The target is a maltose/galactoside acetyltransferase domain-containing protein from Actinomycetes.

Target sequence: MYVRTPEFARHAERIAEVTDATSRLNVLPFSDSEGRAELLSVVFGGPLPESVTIYPPFFTEYGLNTTFGERVFVNQGCTFMDKGGIRIGDRVMIAPKVSLITGGHPLPLAERREYLSFAPVVIEDDVWIGTAAVVTQGVTIGAGSVVAAGAVVTRDVPAGTVVAGVPARVIKTAG

Starting binder sequence: SKFSGGLSDYEKMMIELAEAMTKMMEDPKKWDEVKPGNLTEDSVDAFLAFLKENGLDFTREEVKIFFAEELGF

Computed backbone of the complex, before any changes:
């Protein structure tokens, strides 16, 4: 996405709108369940499935490119940078302070301020993502996998595996 | 301080508990019983029962540490 375009300007307007909504969400008393549901509806562009729980604080740059399956739990302090698309399956558990990152700047300095690159993050069914893990653009986390706390996931995770470390590597088959 | 060598006993415990919780939660009825967004002492009891049924020997204190760190208990 090139920076000096009408498309970028429309995204900037949405960023401002969603940041206002999350700022309000993140100071709302947790007991105000109706207020939380209303603000989350603004954040994601519609009501969340009833089986999806998101604990504030929550951060996103866009919100409209995130989809959830059934029975999803997102703990406190998570960041979904979702311009490139985030797809979350069923029965996914996301621990505190997890970052799902679908965008980035090009590496060459001459290009770095000219455009943004995006690629989707896909979290398949029955995935567990441990505290403070980071998932980078274009990664698919295969069904039934466990991402250990603090892992930085830069490549696809095969289904039914445990990955750990920086960069994350398979350390065992999930049992 | 290197993470390339191996996992601490604490890290192994947390991974084993995450694997067990993921396995339990494959059953939607268990998800609805435990309810990750609204954990209580009953949720701890339910997970302890599941662990014991599957031959996994963890204390209530270890489960509560896991809940506090990963699930917000």
């Amino acid at each position: 996405m090139y920076v000096r375009t009408p498309e970028f300007a429309r995204h900037a307007e949405r960023i401002a709108e969603v940041t206002d909504a999350t700022s309000r969400l993140n100071v709302l008393p947790f007991s105000d369940s109706e207020g939380r549901a209303e603000l989350l509806s603004v954040v994601f562009g519609g009501p969340l499935p009833e089986s999806v729980t998101i604990y504030p604080p929550f951060f996103t740059e866009y919100g409209l490119n995130t989809t959830f399956g059934e029975r999803v739990f997102v703990n406190q302090g998570c960041t979904f940078m979702d311009k490139g698309g985030i797809r979350i399956g069923d029965r996914v558990m996301i621990a505190p302070k997890v970052s799902l990152i679908t965008g980035g700047h090009p590496l060459p300095l001459a290009e770095r301020r000219e455009y943004l690159s995006f690629a989707p993050v896909v979290i398949e069914d029955d995935v567990w993502i441990g505290t403070a893990a980071v998932v980078t653009q274009g990664v698919t986390i295969g069904a039934g996998s466990v991402v250990a706390a603090g892992a930085v996931v830069t490549r696809d995770v095969p289904a039914g595996t445990v990955v750990a470390g920086v960069p994350a590597r398979v350390i065992k088959t999930a049992g | 301080s290197k993470f390339s060598g191996g996992l601490s006993d604490y890290e192994k415990m947390m991974i084993e508990l995450a694997e067990a919780m993921t396995k339990m939660m494959e059953d939607p009825k268990k998800w609805d019983e435990v309810k990750p967004g609204n954990l209580t002492e009953d949720s701890v009891d339910a997970f302890l029962a599941f662990l014991k049924e599957n031959g996994l020997d963890f204390t209530r204190e270890e489960v509560k540490i896991f809940f506090a760190e990963e699930l917000g208990f």

All structures and effects on binding described here come from computational prediction, not from experiment.

Trial 1 makes the replacements P36→Y and E70→W in the starting binder, and predicted binding is far weaker. Originally, loop residue P36 rests on target F73, while E70 in helix 4 lies against target W128 and hydrogen-bonds to N75 and T131. The variant cannot be placed reliably. The large rings may fit these sites poorly, but neither can be blamed alone. The starting binder remains the parent sequence.

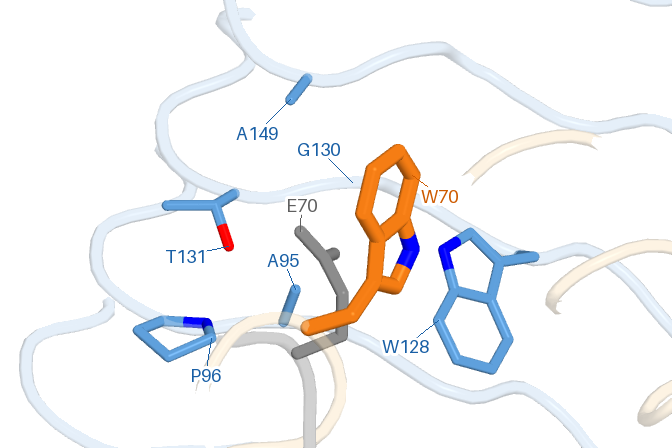
E70→W laid onto the earlier pose, with the old side chain gray, the new one orange, and target residues including P96, W128 and T131 blue. Each close-up shows one of several predicted models, with close polar atoms joined by dashes; only those that persist from model to model count as bonds in the text.

Trial 2 combines E26→R with N38→Q, and the predicted effect is positive. In helix 1, E26 holds a negative charge close to target D126; arginine keeps the contact without that repulsion. Loop position 38 only grazes target Y55 with either amide, so charge relief is the likelier explanation. Both replacements enter the parent sequence.

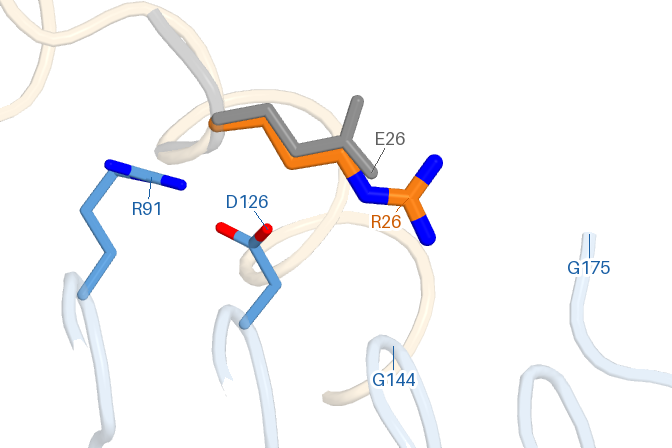
E26→R beside target R91, D126, G144 and G175.

Trial 3, with E19→I and E70→N, scores above the parent sequence. In helix 1, position 19 gives up a salt bridge to target K172 and a hydrogen bond to the G175 backbone, and now sits against target V162, K172 and A174. Binder E16 takes over the salt bridge, and binder K23 bonds to the backbone of target A174. The shorter N70 loses the bond to the target T131 backbone but retains another to that residue, along with its N75 and W128 contacts. The gain may come from nonpolar packing at 19 while neighbors supply the polar bonds. Both replacements are kept.

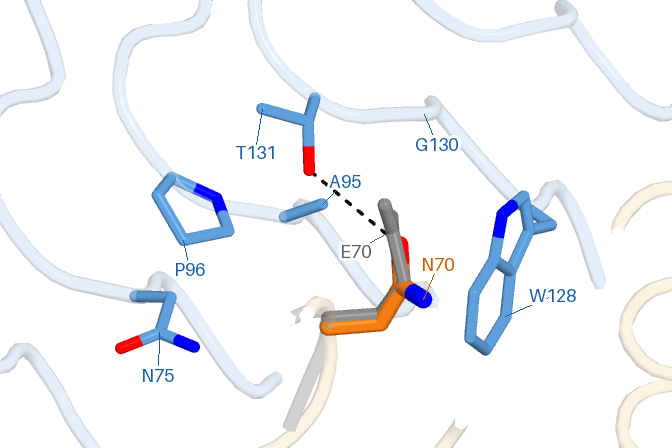
E70→N among target N75, P96, W128 and T131.

Trial 4 introduces W31→I and G72→H, with a strongly negative predicted effect. In helix 2, W31 spreads across target R71, V72, F73, R91 and M93, whereas loop residue G72 just brushes target N75. No dependable binding arrangement emerges. Isoleucine probably cannot cover the surface that the broad indole ring does, though the histidine may also contribute.

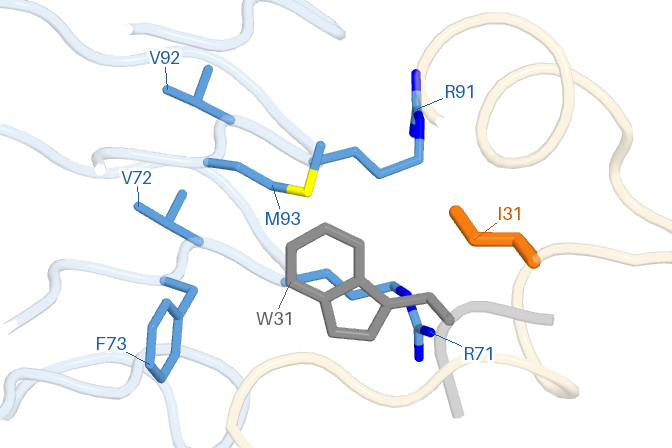
W31→I facing target R71, F73, R91 and M93.

Trial 5 tests S1→Q and G72→Q, and predicted binding is stronger. The binder's first residue loses its backbone hydrogen bond to target K172 and has no lasting contact left. Near the other end, Q72 lies against target Y55, F73 and N75 and hydrogen-bonds to N75. Glutamine plausibly fills space that glycine leaves empty, offering an amide to pair with the target's own. The parent sequence takes both replacements.

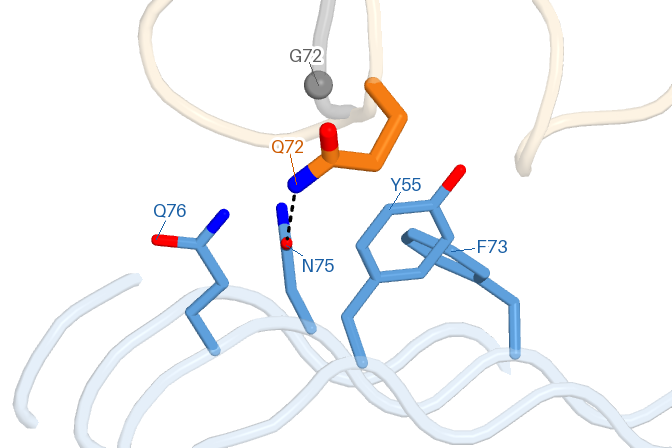
G72→Q with target Y55, F73, N75 and Q76.

Trial 6 pairs A18→L with Q72→H and scores far below the parent sequence. In helix 1, L18 keeps alanine's contact with target W128 and adds V146. H72 retains only target Y55, losing F73 and the bond to N75. Binder M21 also leaves target M93, and binder N70 loses its bond to target T131. Histidine seems a poor substitute for the amide, and the larger leucine may shift the helix.

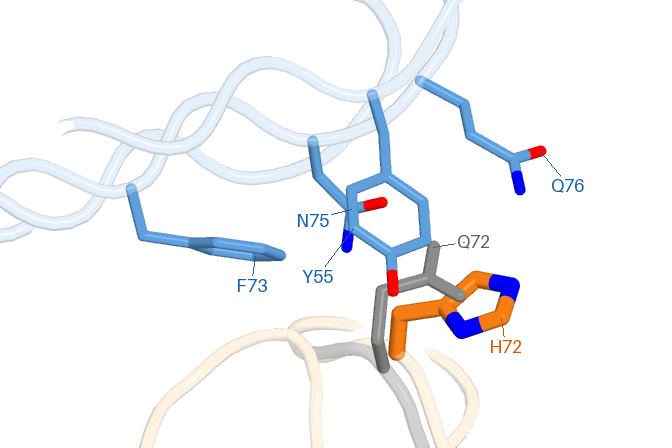
Q72→H near target Y55, F73 and N75.

In trial 7, S4→L and D32→L make predicted binding much weaker. S4, in the N-terminal loop, has no stable partner, but D32 in helix 2 forms a salt bridge with target R71. Leucine cannot supply that charge, which is a reasonable explanation, although the variant's placement is too uncertain to confirm it.

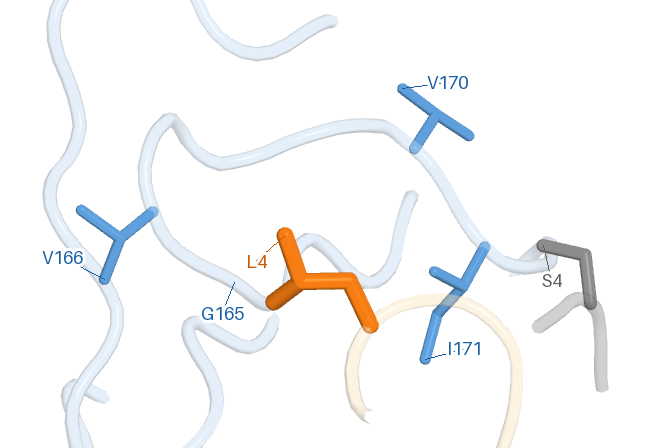
S4→L laid onto the earlier pose, with target V166, V170 and I171.

Trial 8 makes L71→K and Q72→W, and the predicted effect is strongly negative. Loop residue L71 normally contacts the rings of target F73 and W128; lysine instead meets P96 and makes backbone hydrogen bonds with T131. W72 leaves the target Y55, F73 and N75 site for W128 and A148. Binder I15, M21 and N70 lose their respective links to target A148, M93 and N75. The new contacts appear to come at the cost of a wider rearrangement.

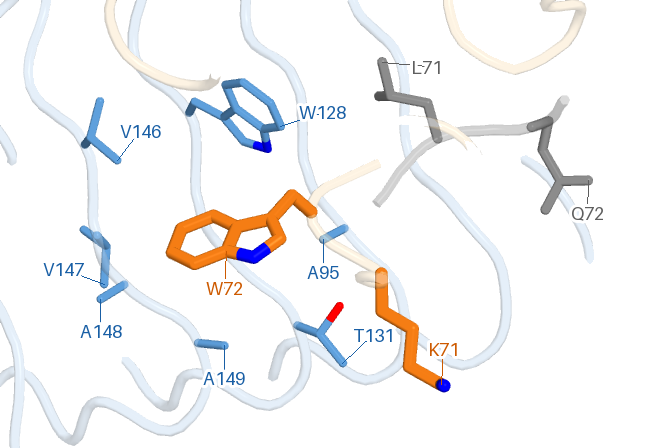
L71→K and Q72→W near target W128, T131 and A148, with the old binder laid onto the new pose.

Trial 9 carries F3→E and K23→R, leaving predicted binding essentially unchanged. Loop position 3 has no persistent contact in either form. In helix 1, R23 preserves lysine's contacts with target A174 and G175 and adds a hydrogen bond to the G175 backbone. That addition brings no evident benefit, and neither replacement is kept.

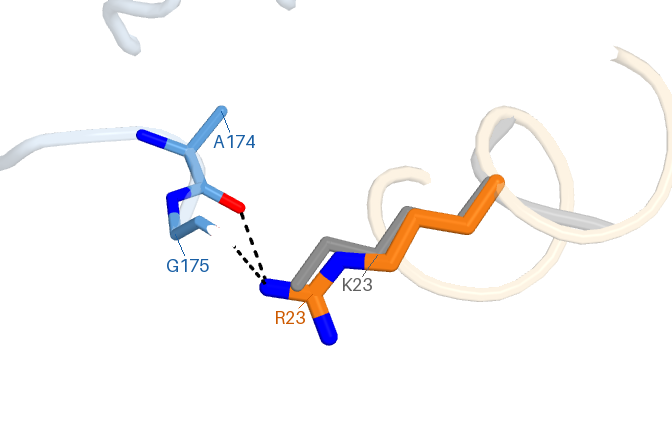
K23→R beside target A174 and G175.

Trial 10 places E16→D and T22→L in helix 1, and the variant scores far below the parent sequence. D16 maintains the salt bridge to target K172, while L22 extends from target W128 to D126 and V127. Other contacts appear, including a salt bridge from binder R26 to target D126. However, binder I19, M21 and K23 lose their respective links to target V162, M93 and A174. Extra bulk at 22 may unseat the helix.

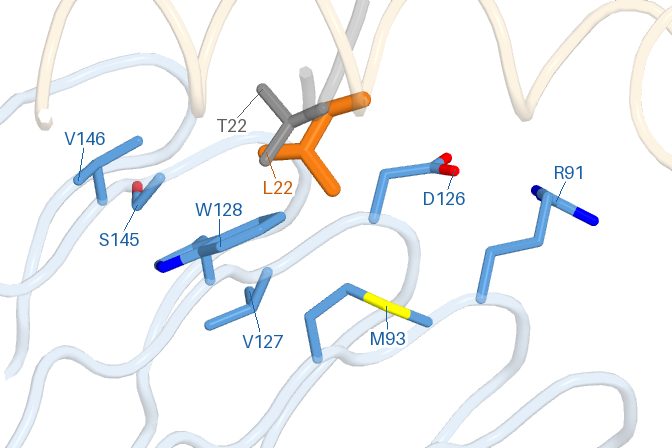
T22→L among target M93, D126, V127 and W128.

With L7→F and R26→L in trial 11, predicted binding is far weaker. Loop residue L7 only skims target I171, and R26 lies against target D126. The variant has no trustworthy pose. Leucine may be a poor neighbor for the aspartate, or the phenylalanine may be hard to accommodate.

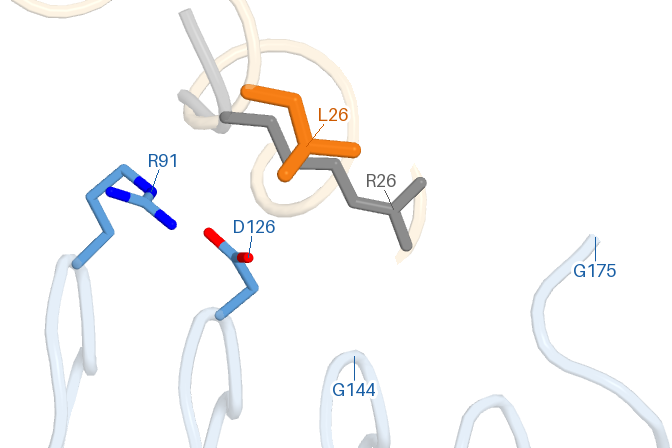
R26→L with target R91, D126 and G144.

Trial 12 tries I15→Q and E69→L, for a large negative predicted effect. In helix 1, I15 covers target A148 and V162, a nonpolar patch that probably suits glutamine less well. E69 in helix 4 bonds to target T131 through its backbone, which leucine could in principle also do. This points toward position 15, but the variant yields no reliable contacts to check.

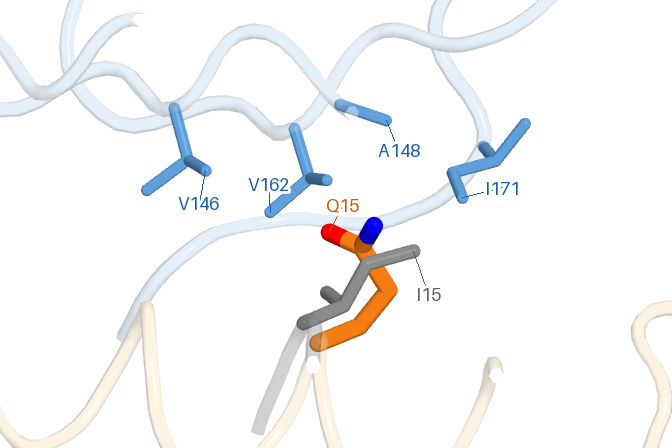
I15→Q facing target V146, A148, V162 and I171.

Trial 13, S4→M with L71→M, scores below the parent sequence. Position 4 still finds no steady partner. M71 stays on target W128 but loses F73, suggesting that branched leucine spans the two rings better than the flexible methionine does.

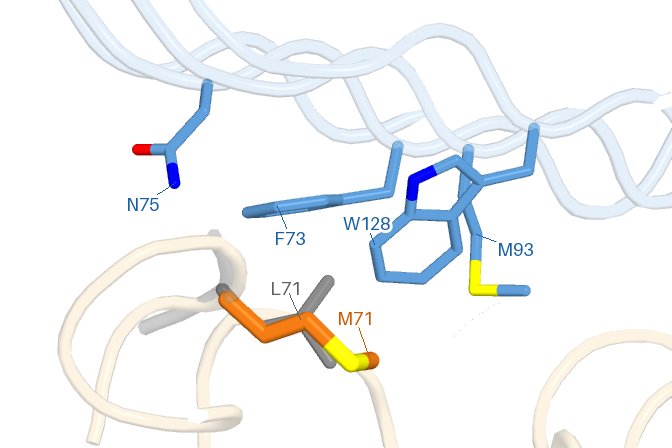
L71→M near target F73, M93 and W128.

Trial 14 introduces K2→M and R26→D, and predicted binding is much weaker. Loop residue K2 has no consistent target contact, while aspartate at 26 returns a negative charge to the position beside target D126. Repulsion would agree with trial 2, though the modelled complex is too uncertain to show it.

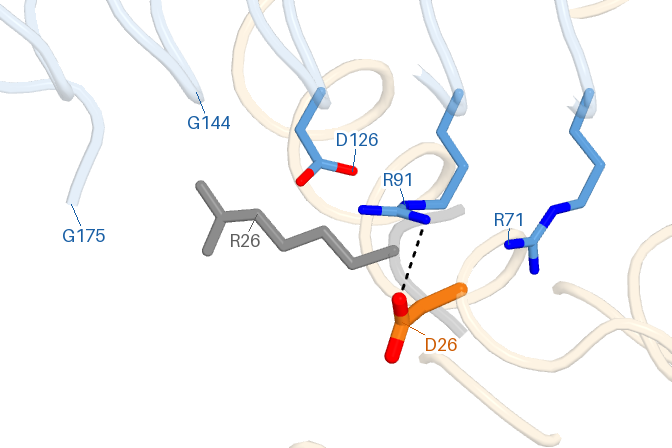
R26→D beside target R71, R91 and D126.

Trial 15 combines F3→L and P28→D, and the predicted effect is negative. Position 3 remains without a stable contact. In helix 2, D28 keeps proline's contact with target R71 and gains salt bridges to R71 and R91, so the contacts do not explain the decline. Proline's rigidity may help shape this part of the binder.

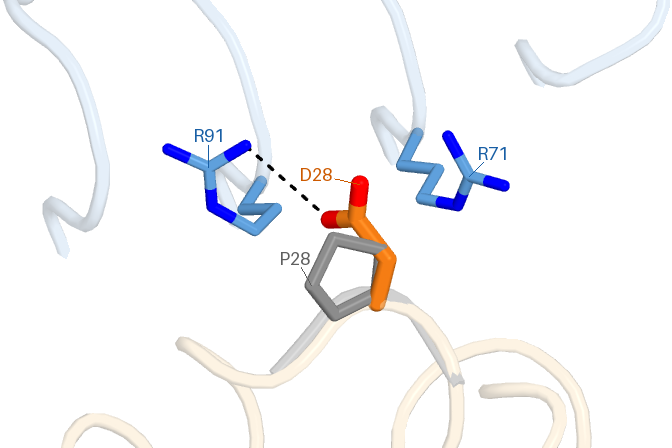
P28→D with target R71 and R91.

The best design is the parent sequence established in trial 5, carrying S1→Q, E19→I, E26→R, N38→Q, E70→N and G72→Q. Its predicted binding is far stronger than that of the starting binder, and its interface is modelled with confidence.

Final binder sequence: QKFSGGLSDYEKMMIELAIAMTKMMRDPKKWDEVKPGQLTEDSVDAFLAFLKENGLDFTREEVKIFFAENLQF

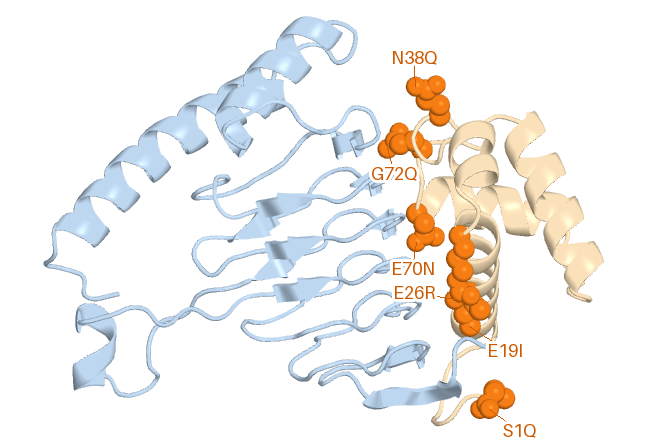
The whole final complex, with the target pale blue, the binder pale orange, and side chains that differ from the start as orange spheres.

The predictions favor a binder whose helix 1 lays nonpolar side chains across the target: I15 and I19 around target V162, and M21 and M25 on target M93. Compact A18 and T22 appear to suit the space beside target W128. Charged residues border this face, with binder E16 at target K172, D32 at target R71, and arginine rather than an acid at 26 beside target D126. In helix 2, the predictions favor proline at 28 and a broad aromatic ring at 31. Near the C terminus they favor N70 bonding to target N75 and T131, L71 spanning target F73 and W128, and an amide at 72 reaching target N75.

The changes to avoid, on these predictions, are added bulk at binder positions 18 and 22, large rings at 36, 70 and 72, polar groups at 15 and 71, and loss of charge at 26 or 32. Every trial pairs two replacements, so each single-position preference remains an inference.